# Side-chain swaps in a minibinder against a VCBS repeat protein

The target, a VCBS repeat-containing protein from *Aetherobacter fasciculatus* (possibly one domain of it): MAAADLNGDGKPDLAVANGTASGQVSVLLGLGNGTFAAAVDHAVGEYPRSVAVADLNGDGQPDLVTASLAYAGSVSVLLGLGNGTFAPAVDHAAGHDPFSVAAADLNGDGRLDLVTANYTGDDVSVLLNLGNGTFASEVRYGAGGHPARSRLWT

The starting binder, 79 residues long: QRRRREFTASDLLAVVRASDRVRRALERRGISIASLRAIYDPERSTPDHLYFRFELLRADGRRRVVAEASNDGRLTLYQ

Modelled complex:
């Protein structure tokens, strides 16, 4: 679950990953008195676990990203329209069983890249932001016995 | 121009874990997030001891540094 102002009205709103095979994030817009409007569900990858809020395409509007806890793991990116509604999710492959996702500027380009923590490989996936909220293919970094890569250069 | 940086998998895991801890702390304080981002801090970092700042965009449009983390798992929450 993430608490955020998703429609710019200064009231806290919620994004809730449902954690089930049907894969949904529910957006609940706050009414400012501890109650919420009816949930709006957004399709994402199966077993969503983690929700992060960040401006991923540089438009000043909050966007959502979720990690789907599955062996064929993924992140779902939902670009915010600024009014508490979101474009359909765009899915990107990640490592096995991603359980957490963060937005970070890792390569110094001012863009927010995505990093997942992957349970099954005890590794990370890095998805570099192409500058518009679309992402390059994931690159896996792990400390496992013989990782294909162990370090990221920026 | 910035020097090339080398991040290990454990450095990147530390950033993800710190980001989750910051988000949860902000939520417990009732702070609405429009954007939370981790920013590598080259001025404080050495090759072996990396620091990241966490920057929050609030609903009122103001940006603030709300936390600092290092690759050894230390986290300092501000304000």

The site is mostly strands, rich in alanine and valine. The binder's first helix lies across target Ala102, Val115, Val124 and Tyr141, while its first strand pairs with the backbone around target Asp105. All structures and binding outcomes here come from prediction, not experiment.

Each round alters the working design, the best binder so far. Residues are the binder's unless marked as the target's.

## Round 1: Arg4Lys, Glu6Met, Ala9Leu

Arg4 and Glu6 touch target Trp153, Glu6 forms a salt bridge with target Arg151, and Ala9 meets target Tyr141 and Gly142. Suppose these swaps go in: what happens to binding?

It is predicted to weaken sharply, with no reliable bound arrangement. The lost charge or crowding at position 9 could be responsible.

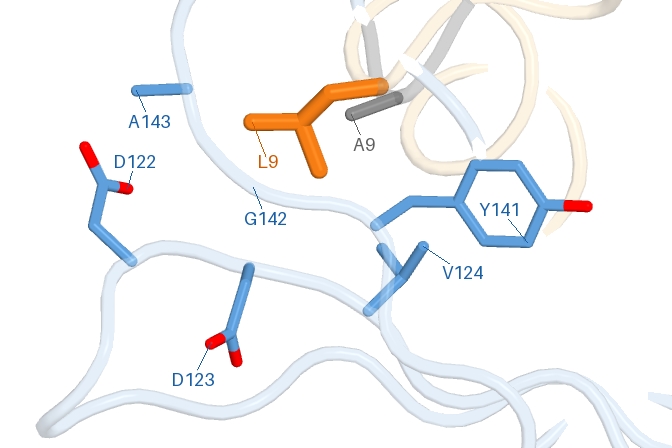
Ala9Leu near target Tyr141 and Gly142, with the old side chain gray, the new one orange and target residues blue. Each close-up shows one of several predicted models, with close polar atoms joined by dashes; the text goes by what most predictions agree on, which may be fewer bonds.

## Round 2: Phe7Ala, Ala9Pro, Ile33Val

Loop residue Phe7 rests against target Leu106, Leu152 and Thr154, Ala9 against target Tyr141, and Ile33 shares a backbone hydrogen bond with target Asp5. How would this variant fare?

Far worse, by prediction, and its placement is uncertain. Removing the ring sacrifices hydrophobic surface, and proline may disturb the helix.

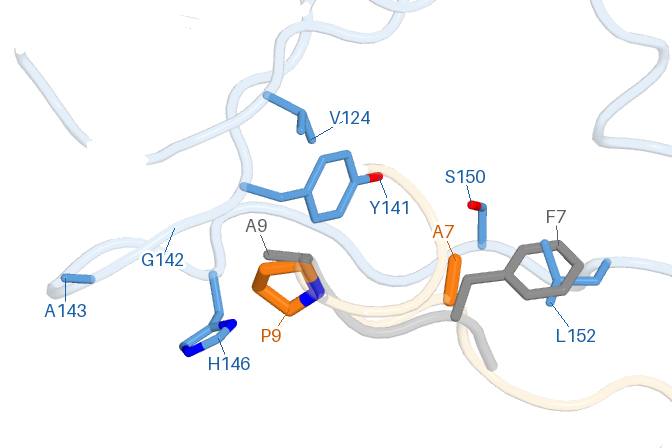
Phe7Ala and Ala9Pro near target Tyr141 and Leu152.

## Round 3: Phe7Met, Asp11Glu, Leu56Ala

Of these, only Phe7 steadily touches the target. Is affinity lost or gained?

A large loss is predicted, without a dependable complex. Shortening Leu56 in the second strand might undermine the fold, but its effect isn't isolated.

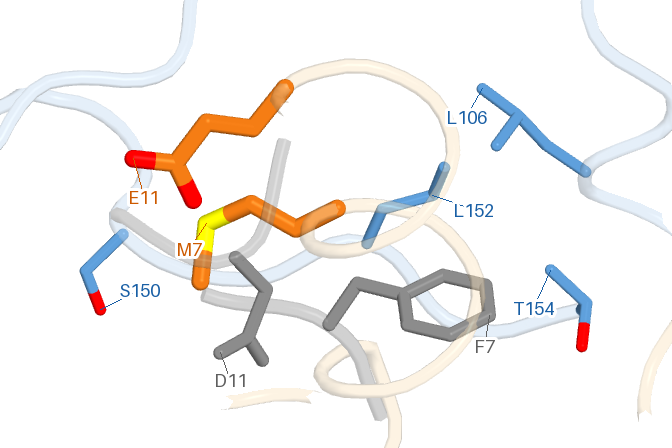
Phe7Met and Asp11Glu, overlaid on the earlier pose, near target Leu106 and Leu152.

## Round 4: Arg2His, Val16Leu, Ala38Arg

Arg2 has no regular partner. Helical Val16 covers target Ser100, Ala102 and Val115, and Ala38 sits against target Ala104 in the paired strand. What would these swaps do?

Predicted binding falls steeply, and no clear docking emerges. Positions 16 and 38 may lack room for larger side chains.

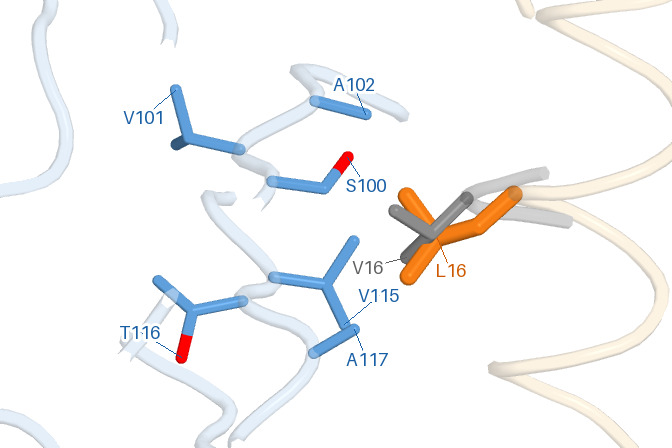
Val16Leu near target Ser100, Ala102 and Val115.

## Round 5: Arg3Leu, Ser10Gln, Arg74Glu

These residues, in the opening loop, first helix and fourth strand, make no lasting target contact. Were the binder to carry all three swaps, how would it compare?

It is predicted to bind better and becomes the working design. Gln10 grazes target Ala143, and Val16 loses contact with target Ala102, neither of which explains the gain.

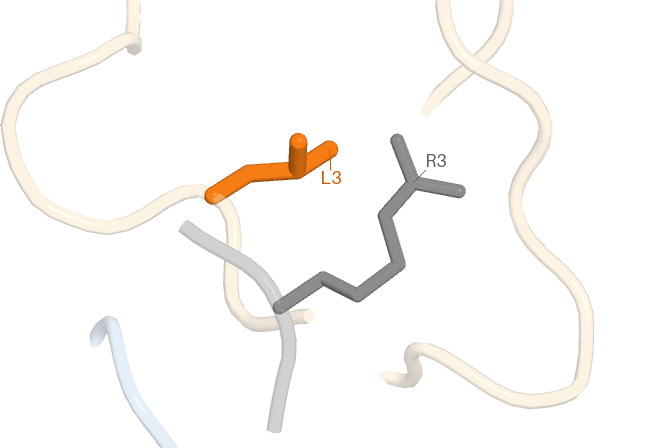
Arg3Leu, with the old binder overlaid on the new pose and no target residue close enough to draw.

## Round 6: Ser35Thr, Tyr40Glu, Tyr51Val

Loop residue Ser35 touches target Ala54 and hydrogen-bonds to target Asp55's backbone. Tyr40 pairs with target Asp105 and leans on target Leu106, while Tyr51 has no steady contact. Does affinity rise or fall?

Computed affinity falls a long way. The binder shifts, Glu40 holds neither of tyrosine's contacts, and Leu13 leaves target Ala117 and Val124, although Leu3 gains target Leu106. A charge probably suits position 40's greasy neighborhood poorly.

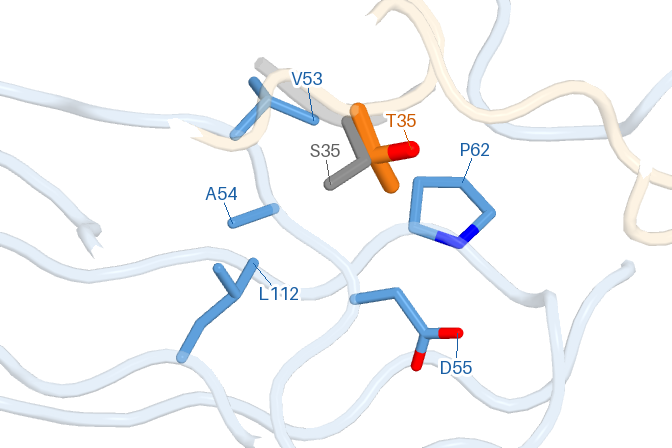
Ser35Thr near target Ala54 and Asp55.

## Round 7: Phe7Met, Ser19Val, Ser35Thr

In the working design, Phe7 touches only target Leu106, helical Ser19 brushes target Ala102, and Ser35 engages target Ala54 and Asp55. Suppose all three change: what follows?

Predicted binding improves greatly, making this the working design. In a shifted pose, Val19 settles against target Ala102, Met7 keeps target Leu106, and Thr35 disengages. Leu3, Leu12 and Arg2 gain target Leu106, Val126 and Asn107 respectively, while some contacts go, including Arg23's bond to target Met1.

Valine plausibly suits the nonpolar patch better than serine. The other two swaps each appeared in a losing combination, however, and none is tested alone.

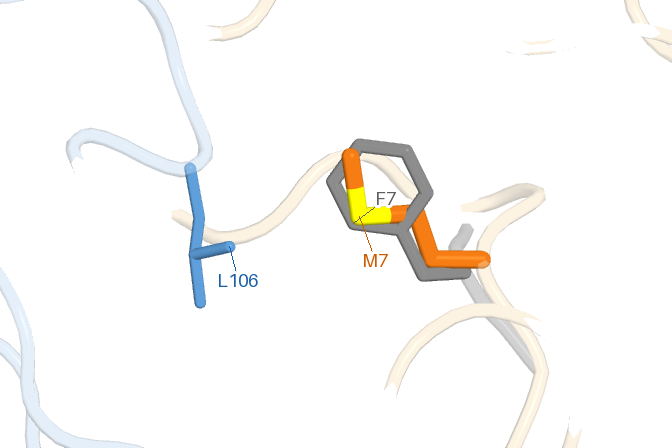
Phe7Met beside target Leu106.

## Round 8: Asp11Glu, Tyr40Glu, Phe54Met

Tyr40 holds target Asp105 and Leu106; Asp11 and Phe54 have no consistent target partner. How would this trio fare?

Much worse in the model, with no trustworthy placement. A second loss involving Glu40 suggests tyrosine matters there, though Glu11 is also in its second losing variant.

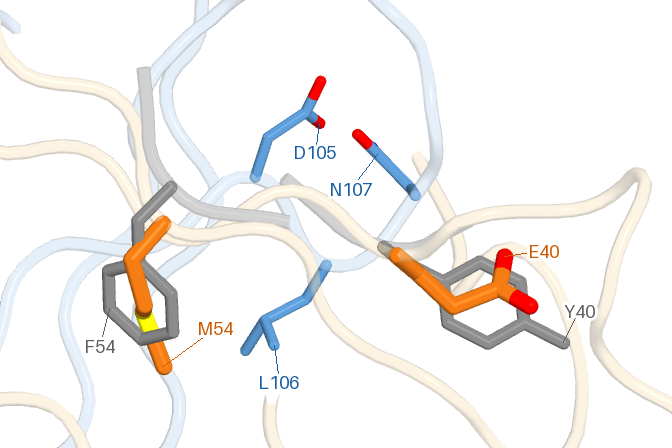
Tyr40Glu and Phe54Met with target Asp105, Leu106 and Asn107.

## Round 9: Leu3Met, Arg5Met, Val19Ala

Leu3 lies against target Leu106 and Tyr141, Val19 against target Ala102, and Arg5 has no fixed contact. Is affinity gained or lost?

The prediction is a heavy loss, with the pose unresolved. Alanine may be too short at position 19, and methionine may fit position 3 less snugly.

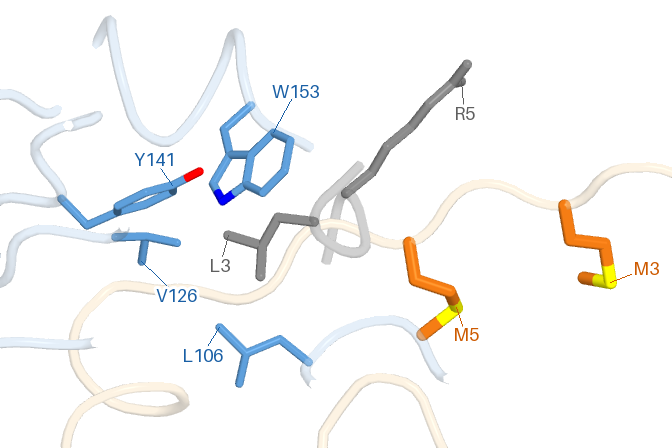
Leu3Met and Arg5Met, overlaid on the earlier pose, near target Leu106 and Tyr141.

## Round 10: Leu3Phe, Leu13Phe, Thr35Ser

Leu3 meets target Leu106 and Tyr141, helical Leu13 skims target Ala117 and Val124, and Thr35 is unengaged. What happens with these swaps?

Binding is expected to weaken greatly, and no convincing complex forms. The rings may be too bulky, though restoring serine could also contribute.

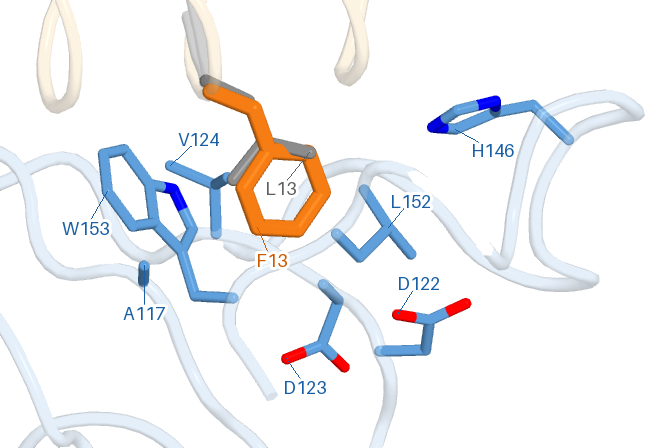
Leu13Phe near target Ala117 and Val124.

## Round 11: Gln1Phe, Ile33Trp, Ala38Ile

Gln1 lightly touches the loops around target Asn107 and Leu128, Ile33 grazes target Ala3, Ala4 and Val53, and Ala38 abuts target Ala104. How would larger side chains compare?

They are predicted to do far worse, leaving the binding mode unclear. Bulk at 33 or 38 could hold the backbones apart.

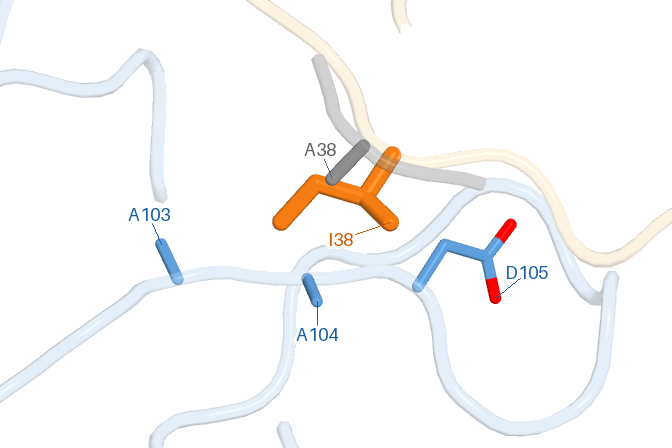
Ala38Ile, overlaid on the earlier pose, beside target Ala103, Ala104 and Asp105.

## Round 12: Ala34Arg, Arg37Gln, Ala38Gln

Ala34 touches target Pro62. Arg37 lies along target Leu112 and hydrogen-bonds to target Gly110's backbone, and Ala38 pairs with target Asp105. Which way does affinity move?

Steeply down, by prediction, with no settled pose. Arginine, isoleucine and glutamine at 38 have all accompanied losses, suggesting a tight space.

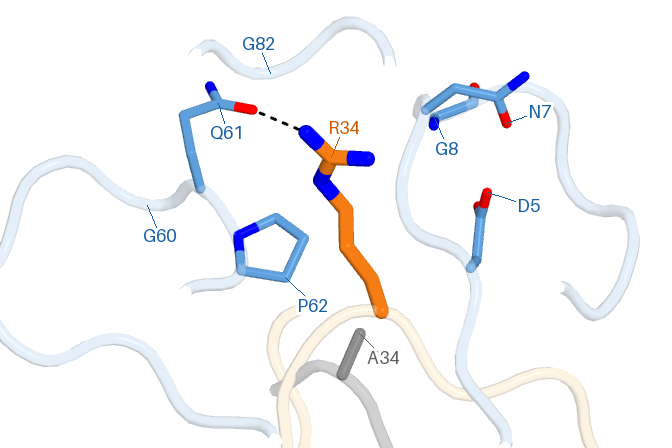
Ala34Arg near target Asp5 and Pro62.

## Round 13: Glu27Phe, Ile39Val, Tyr40Phe

Helical Glu27 hydrogen-bonds to target Ala3's backbone, Ile39 touches target Asp105, and Tyr40 covers target Leu106. Suppose these are swapped: how does binding respond?

Modelled binding is much weaker. Phe27 still touches target Ala3 but loses the hydrogen bond. Val39 and Phe40 keep target Asp105, but the binder shifts, Phe40 and Leu3 leave target Leu106, and Arg2 releases target Asn107. The removed polar groups may have helped align the binder.

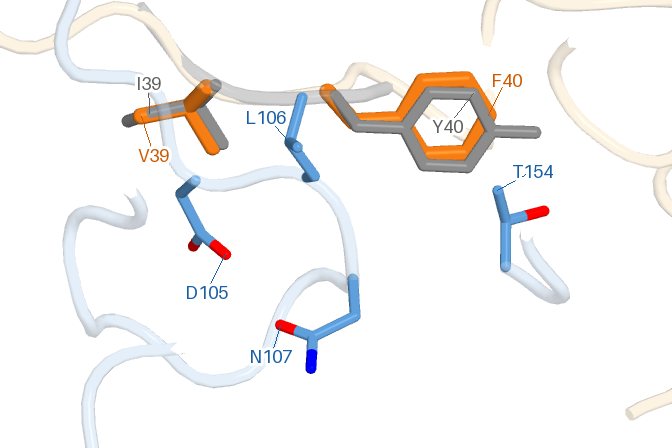
Tyr40Phe and Ile39Val near target Asp105 and Leu106.

## Round 14: Leu3Arg, Glu27Phe, Phe52Tyr

Leu3 and the second strand's Phe52 both contact target Leu106, and Glu27 bonds to target Ala3. How would this variant measure up?

Predicted binding is far poorer, with no reliable docking. Polar groups may be unwelcome around target Leu106 in this pose, although the starting design accommodated Arg3. Phe27 is again a suspect.

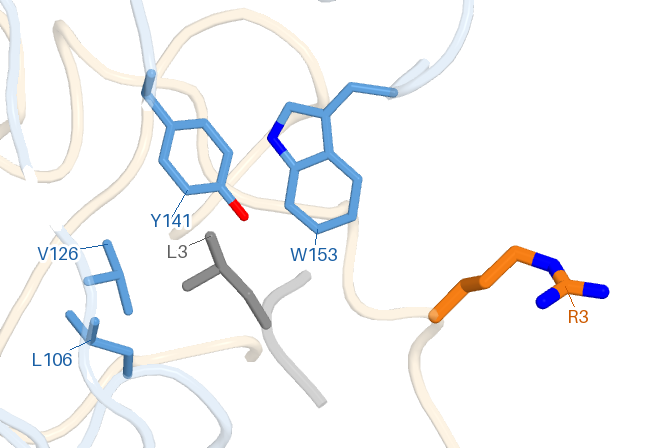
Leu3Arg, overlaid on the earlier pose, near target Leu106 and Tyr141.

## Round 15: Gln1Glu, Leu3Gln, Arg4Tyr

Gln1 brushes target Asp109 and its neighbors, Leu3 rests on target Leu106 and Tyr141, and Arg4 just reaches target Leu106. Does this variant lose or gain affinity?

It is predicted to lose a great deal, and cannot be placed with confidence. Gln3 gives up hydrophobic character, and Glu1 might repel target Asp109.

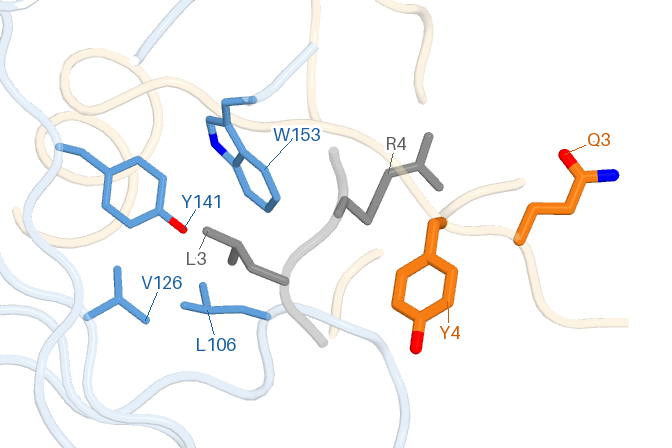
Arg4Tyr and Leu3Gln, overlaid on the earlier pose, near target Leu106 and Tyr141.

## Round 16: Arg2Pro, Leu12Met, Val15Ala

Arg2's backbone bonds to target Asn107. Leu12 nestles among target Leu106, Val124, Val126 and Tyr141, and Val15 skims target Ala104 and Leu106. What would these swaps do?

Computed binding drops sharply, with no clear pose. Proline may disrupt the backbone bond, and the helix swaps may loosen the hydrophobic fit.

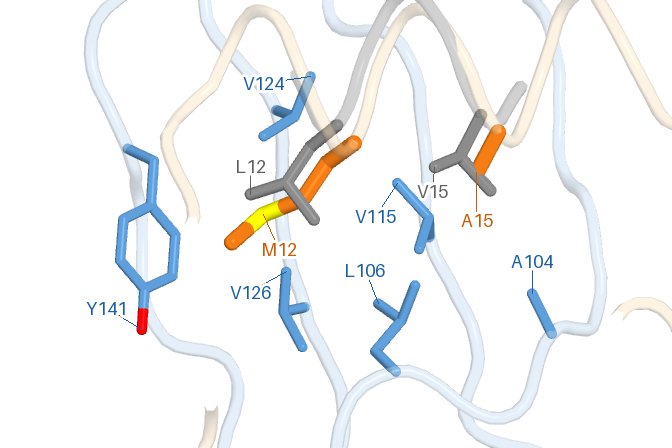
Leu12Met and Val15Ala near target Leu106, Val124 and Val126.

## What this target wants

The best design comes from round 7 and is predicted to bind far better than the start, with a confidently modelled interface. It carries Arg3Leu, Phe7Met, Ser10Gln, Ser19Val, Ser35Thr and Arg74Glu.

Its sequence: QRLRREMTAQDLLAVVRAVDRVRRALERRGISIATLRAIYDPERSTPDHLYFRFELLRADGRRRVVAEASNDGELTLYQ

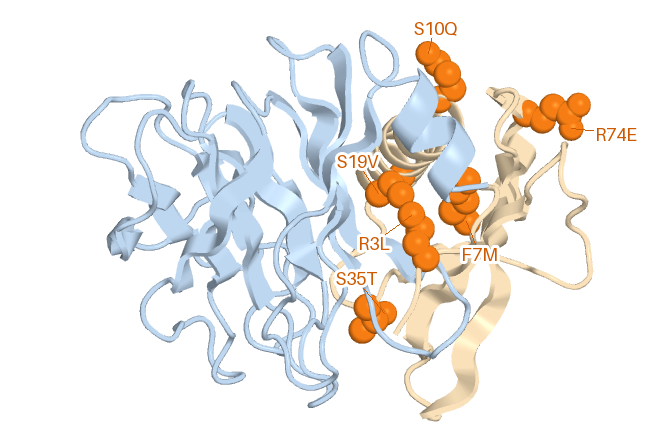
The final complex, with the target pale blue, the binder pale orange and the changed side chains as orange spheres.

Because swaps came in threes, preferences at single positions are inferences. The predictions favor a hydrophobic cluster around target Leu106, built from Leu3, Met7, Leu12, Tyr40 and Phe52. Along the helix they favor compact nonpolar side chains: Ala9 against target Tyr141 and Gly142, and Val16 and Val19 over target Ala102.

They also favor backbone pairing of Ala38 and Tyr40 with target Asp105, supported by hydrogen bonds from Glu27 and Arg37 to the target's backbone and from Arg2's backbone to target Asn107. They argue against extra bulk at 9, 16 and 38, polar replacements for Leu3, and giving up Glu27 or Tyr40.